Shaping a nanobody against a FeoA-like protein

The target is a ferrous iron transporter FeoA-like domain-containing protein from Verrucomicrobiota: MSKDSTTTASMTLADVAPMKKARIRALQDDFAPYERQRLIDLGAVPGTEVQVRGAAAFGGLRAYGLRGAIIGLRQQQAQRILVEEVA

The starting binder is a nanobody: QVQLVESGGGVVQTGDSLMLSCTVSGHTFSINFMGWFRQTPRKQREFVAAILRSDGFTIYGNSVKGRFTVSRDNAKNMVYLRMNSLKPEDTAVYFCAVDTDELTVSSRPDSYDYWGQGTQVTVSS

Predicted complex (target, then binder):
């Protein structure tokens, strides 16, 4: 009997609803090296809790709370950050 | 390489509005985002607001959201902070800051490369 998993295969930060939290699982490999390093420097690493902080902004940016700070991320960036739901 | 000068600080009453200005000069082509912080003598710098130079995306600290508006004029190399509904708790030295290296706007003080000297805002009861 094959196992049929209904677990969401991979949730991204872009999938997290406003005011909800998630925990970063991984950054996908397709970030440019500079961009990946800047995200790591901001604390966007596995284990970090992130909260969607704002309504949509012009240009597809959303505000995210991360380690007591707020950063803006574009949808393309958020789509490449794998997360898991918190509680 | 980049110099910042704040202006517009002063003494106002609770409920008043005030606008701060920051003139940015030097190698302004490399500026990515511009922000405002504030500090009282006994506390770490508190993030107030920031704006992305390219498309005007903004972020605000929780204590000022809905009351303060950050804006910029790229042609004049100016960043502004309009402060409405001022409270005594808003009393602080306000600093303008800019970053030249980040791809996105951030509330972290260590994301900012250049800082102004600050302007005092005092809100009386």
């Amino acid at each position: 009997m094959s196992k049929d998993s209904t677990t969401t295969a991979s949730m991204t930060l872009a999938d997290v609803a406003p005011m909800k939290k998630a925990r970063i699982r991984a950054l996908q490999d397709d970030f440019a090296p500079y961009e990946r390093q800047r995200l790591i420097d901001l604390g966007a690493v596995p284990g970090t809790e992130v909260q969607v902080r704002g309504a949509a902004a012009f240009g597809g940016l959303r505000a995210y709370g991360l380690r007591g700070a707020i950063i803006g991320l574009r949808q393309q960036q958020a789509q490449r950050i794998l997360v898991e739901e918190v509680a | 390489q980049v110099q910042l000068v704040e202006s517009g600080g002063g003494v106002v009453q609770t409920g008043d509005s005030l606008m701060l200005s920051c003139t940015v000069s030097g190698h302004t082509f490399s500026i990515n985002f511009m922000g405002w912080f504030r500090q009282t003598p006994r506390k770490q710098r508190e993030f107030v607001a920031a704006i992305l130079r390219s498309d005007g995306f903004t972020i605000y600290g929780n204590s000022v959201k809905g009351r303060f508006t950050v804006s910029r004029d790229n042609a004049k190399n100016m960043v502004y902070l309009r402060m409405n509904s001022l409270k005594p708790e808003d009393t602080a030295v306000y600093f303008c800051a800019v970053d030249t290296d980040e791809l996105t706007v951030s509330s972290r003080p260590d994301s900012y490369d250049y800082w102004g000297q600050g302007t005092q805002v005092t809100v009386s009861s």

Residues are numbered sequentially along each chain, not by an antibody scheme. Every structure and every effect on binding here is computed, not measured.

The site combines target strands with a neighboring helix. The binder's CDR3 loop runs along one strand, its V105 and S107 making backbone hydrogen bonds with target G72 and I70, while its L103 meets target E35 on the helix. In CDR2, binder F57 lies against target A57, L61, R62 and A63. Each mutant is built on, and compared with, the best design so far, called the incumbent.

D55->S + V105->I scores above the starting design and becomes the incumbent. Binder position 55, in CDR2, only grazes the target near F58 with either residue, and position 105 keeps its backbone bond to target G72. The contacts offer no clear explanation, and this mutant alone cannot divide the credit.

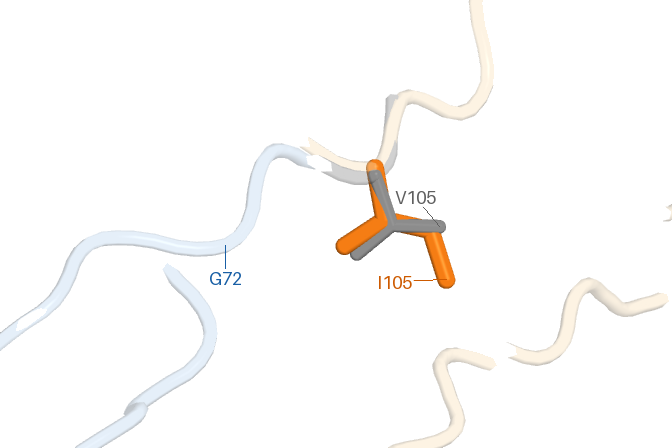
V105->I beside target G72, with the old side chain gray, the new one orange and the target blue. Dashes in these pictures mark polar contacts in a single prediction; the text counts only contacts that most of the models share.

With T104->F, predicted affinity increases, and the substitution is kept. The threonine touched target G72 and hydrogen-bonded to its backbone. The phenylalanine instead reaches target E35, R38, L39, L42, L73 and Q77. Burying a ring among these leucines, between helix and strand, probably outweighs the lost bond.

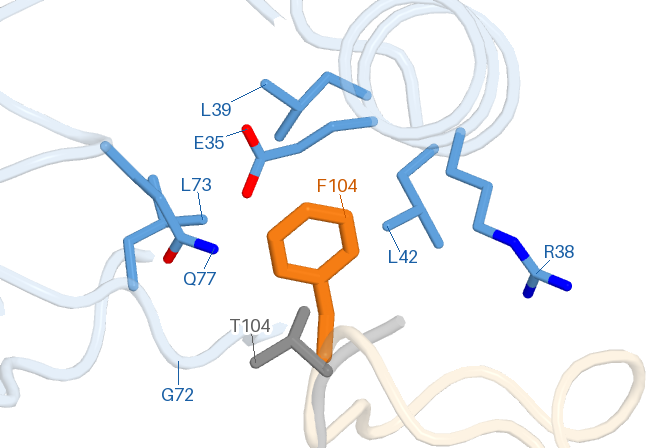
T104->F among target E35, R38, L39, L42, G72, L73 and Q77.

S106->I scores far below the incumbent. The binder's serine sits just within reach of target L42, I70 and I71, and the mutant cannot be placed reliably on the target. Although those neighbors are hydrophobic, there may be too little room for isoleucine.

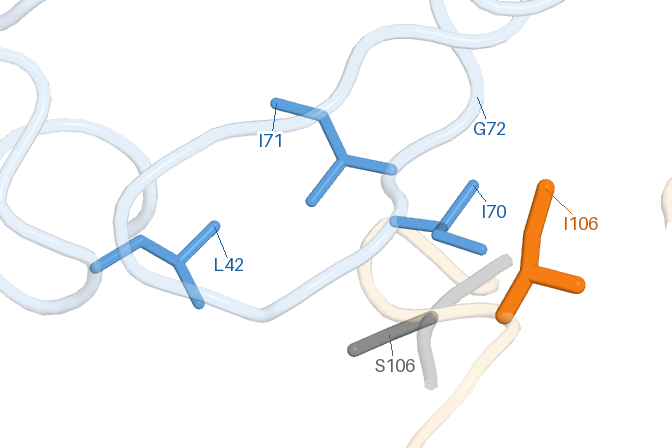
S106->I with target L42, I70, I71 and G72.

I105->T is computed to be strongly unfavorable. Both residues make the backbone bond to target G72, so that contact does not explain the drop. Threonine retains the branching that suits a strand but is smaller and polar, which suggests that nonpolar bulk matters here.

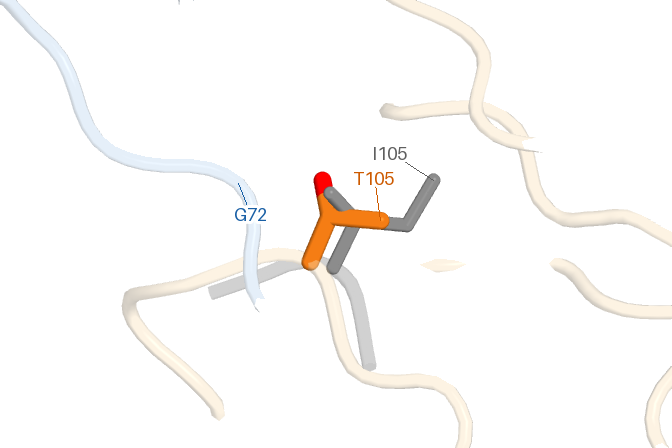
I105->T next to target G72.

For I105->V, predicted affinity decreases. Valine holds the backbone bond and rests against target G72, so no lost contact accounts for the result. This reversal does isolate one half of the first mutant, supporting a benefit from isoleucine, perhaps through its extra carbon.

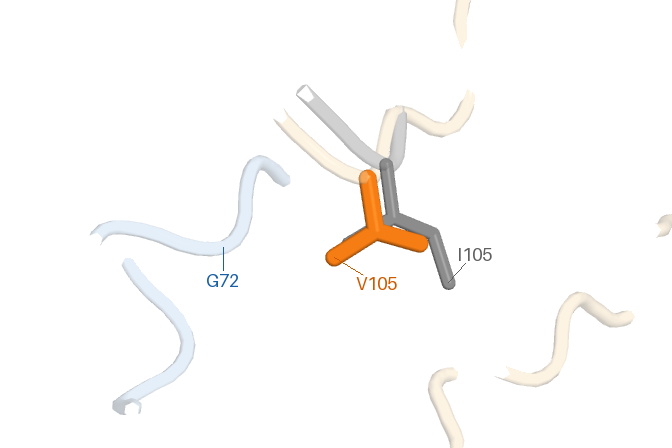
I105->V next to target G72.

L103->S is computed to be favorable and is carried forward. The leucine lay against target Y34, E35 and R38, whereas serine retains only R38. A small polar residue may suit this charged stretch of helix better than a greasy one, even though it touches less.

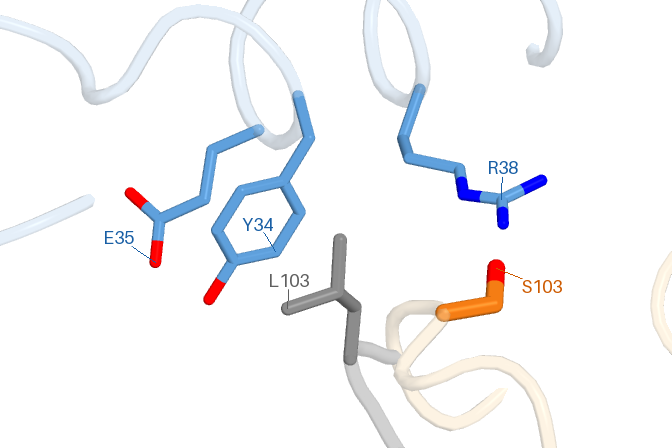
L103->S facing target Y34, E35 and R38.

R108->I scores below the incumbent. Either side chain leans on target L42 and A69, leaving the difference unexplained by contacts. Arginine's long stem can pack while its charged tip stays in water, a combination isoleucine cannot offer.

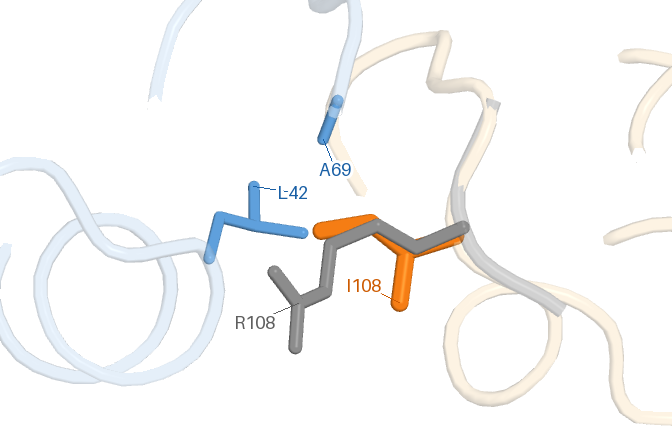
R108->I with target L42 and A69.

With F104->L + R108->I, predicted affinity decreases sharply. Binder position 108 keeps its partners, but leucine at 104 retains only target L39 and L73, giving up E35, R38, L42 and Q77. Binder S106 gains contact with target I71. Since R108->I alone costs less, losing the ring probably adds to the damage.

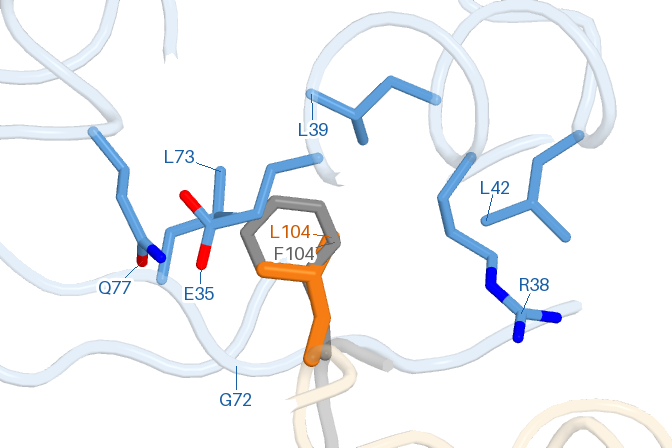
F104->L among target E35, R38, L39, L42, L73 and Q77.

S106->T scores above the incumbent and replaces it. Where serine only brushed the surface, threonine presses against target L42 and hydrogen-bonds to the I70 backbone. The binder's framework also engages, F47 with target I70 and the Y60 backbone with target R53. An added methyl group seems to improve the fit while preserving a useful hydroxyl.

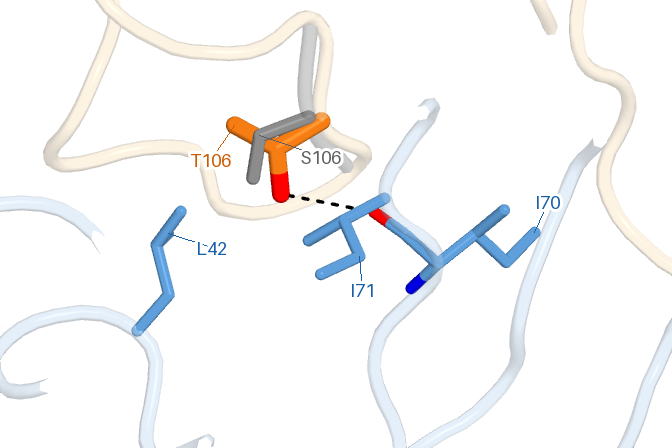
S106->T beside target L42, I70 and I71.

T106->A + S111->A is computed to be highly unfavorable, and no dependable complex emerges. Both binder hydroxyls are removed. T106 had a bond to target I70 and packing against L42, while S111 hardly reached L42, so position 106 is the likelier cause, though neither substitution is tested alone.

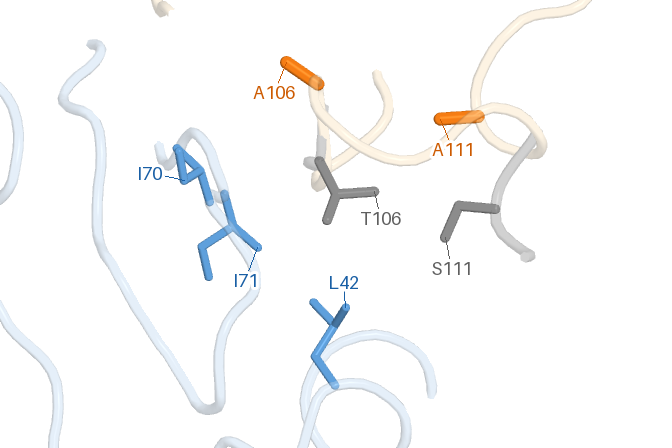
T106->A + S111->A with target L42, I70 and I71.

F104->R + I105->V scores far below the incumbent, with no trustworthy binding geometry. Valine at 105 has already scored lower by itself. Arginine at 104 would also bring a charge to where the ring met target L39, L42 and L73, a plausible further penalty.

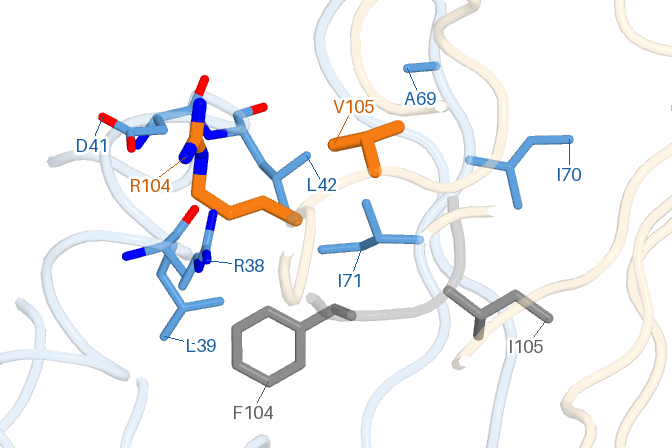
F104->R + I105->V laid onto the earlier design's pose, near target R38, L39, D41, L42, A69, I70 and I71.

Under S107->D, predicted affinity decreases. Aspartate preserves serine's bonds to target I70 and adds contact with A69, and binder L52 picks up target L61. However, the framework contacts of binder F47 and Y60 disappear, as does a salt bridge from binder D101 to target R38. The new charge may shift the whole binder while leaving its local bonds intact.

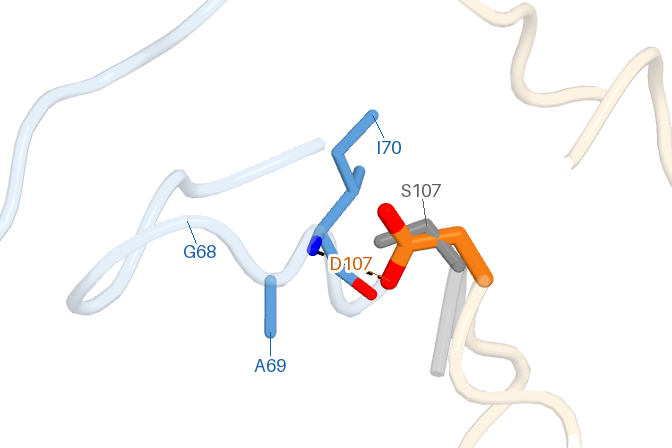
S107->D beside target G68, A69 and I70.

S103->D + S107->Q is computed to be very unfavorable. Binder S103 lightly touched target R38 and L42, and S107 was bonded to target I70, but the mutant's placement is too uncertain to read new contacts. An acid near target E35 or extra bulk against the strand could be responsible.

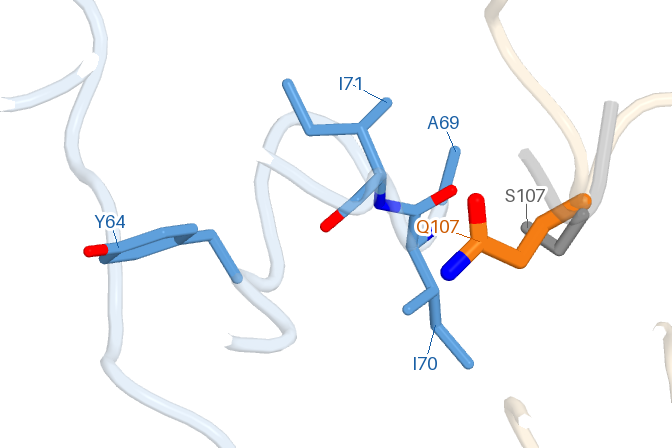
S107->Q laid onto the earlier design's pose, with target Y64, A69, I70 and I71.

With D99->S, predicted affinity increases, giving a new incumbent. Neither residue makes lasting contact with the target, but the rest of CDR3 adjusts. Binder D101 gains a hydrogen bond to target Y34 and loses a backbone bond to R38. Binder S103 settles against target Y34 and E35, while F104 leaves target E35 and Q77. The benefit is presumably indirect, through loop shape or charge.

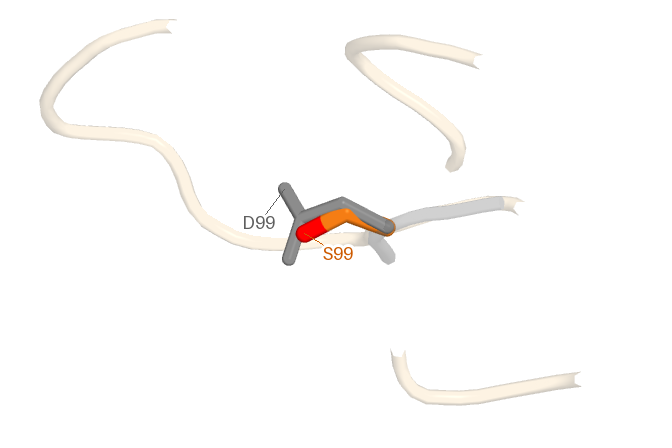
D99->S, with no target residue near enough to draw.

T106->M scores far below the incumbent. Methionine lacks the hydroxyl of threonine, which was bonded to the target's I70 backbone, and the mutant finds no convincing position. Together with the isoleucine result, this points to a tight space suited to a small polar side chain.

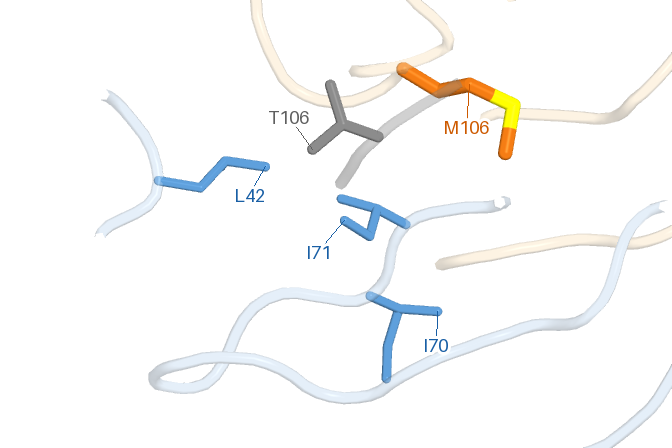
T106->M with target L42, I70 and I71.

F57->R is computed to be strongly unfavorable. The binder's ring covered target A57, L61, R62, A63 and G72. Arginine keeps only L61 of these and turns to target F58, touching it and bonding to its backbone. Contacts in CDR3 shift too, with binder F104 trading target L42 and I71 for E35 and Q77. A new hydrogen bond apparently cannot replace broad aromatic packing.

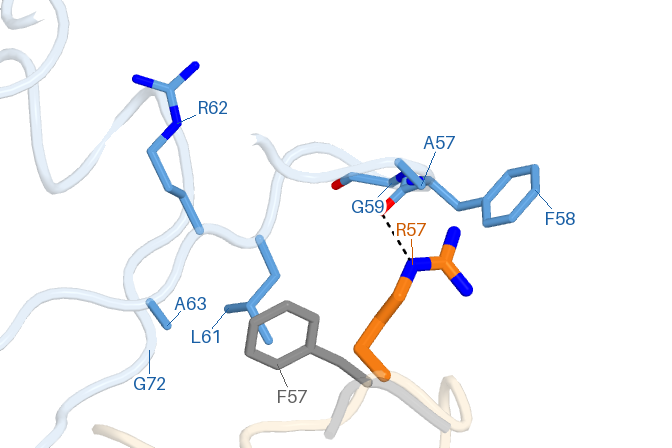
F57->R among target A57, F58, G59, L61, R62, A63 and G72.

For F104->L + T106->S, predicted affinity decreases. Here leucine reaches the same target residues as phenylalanine, while serine loses the bond to target I70 and binder F57 swaps target A57 for F58. Undoing the earlier gain at 106 could explain the result, so the cost of leucine remains uncertain.

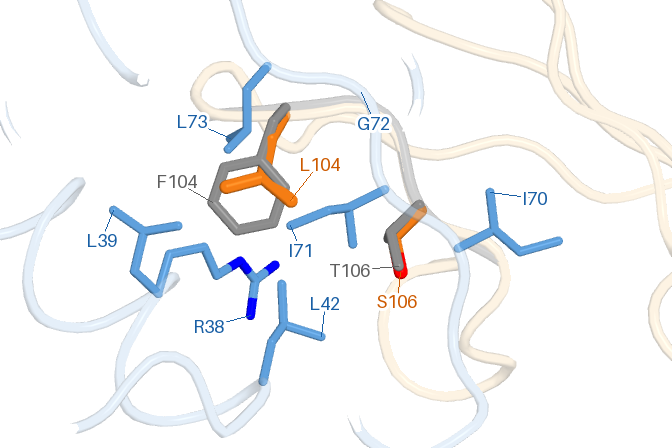
F104->L + T106->S with target R38, L39, L42, I70, I71 and L73.

F104->K scores far below the incumbent and yields no reliable complex. The ring was nestled among target R38, L39, L42, I71 and L73. Lysine would put a positive charge in this largely hydrophobic pocket, beside an arginine, which probably explains the loss.

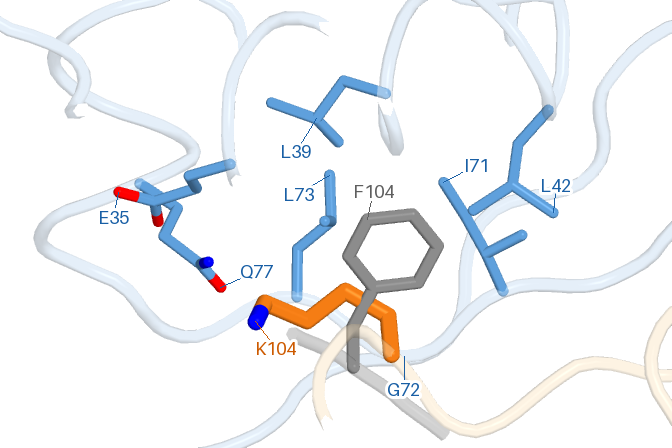
F104->K among target E35, L39, L42, I71, L73 and Q77.

E102->K scores about level with the incumbent, which stays. The binder's glutamate skims target Y34, and the lysine skims target E35. Such tolerance of a charge reversal suggests that this side chain mostly faces solvent.

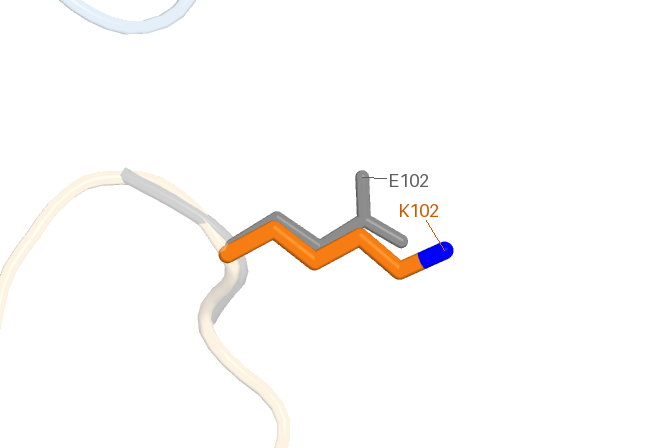
E102->K, with no target residue near enough to draw.

The best design carries D55->S + D99->S + L103->S + T104->F + V105->I + S106->T. It scores far above the start, and its interface is predicted with confidence. Its sequence is: QVQLVESGGGVVQTGDSLMLSCTVSGHTFSINFMGWFRQTPRKQREFVAAILRSSGFTIYGNSVKGRFTVSRDNAKNMVYLRMNSLKPEDTAVYFCAVSTDESFITSRPDSYDYWGQGTQVTVSS

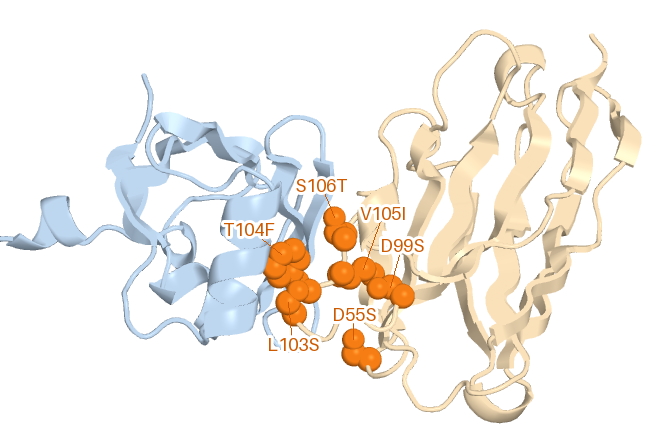
The final complex, with the target pale blue, the binder pale orange and side chains that differ from the start as orange spheres.

Against this target, the predictions favor a CDR3 that pairs with the strand at target I70 and G72 through the backbone of binder positions 107 and 105. Along that stretch, they favor phenylalanine at 104 for the pocket lined by target L39, L42 and L73, isoleucine over valine or threonine at 105, a small hydroxyl-bearing residue at 106, preferably threonine, and serine at 107. Serine is preferred to leucine at binder 103 and to aspartate at 99, and arginine to isoleucine at 108. Binder F57 supplies a second aromatic anchor, supported in the modelled complex by the salt bridge from binder D101 to target R38 and by framework contacts with target R53 and I70.

The predictions argue against a positive charge in place of either aromatic anchor, a large hydrophobic residue at 106, a polar residue at 105 and an acid at 107. Binder position 102 appears to leave more freedom.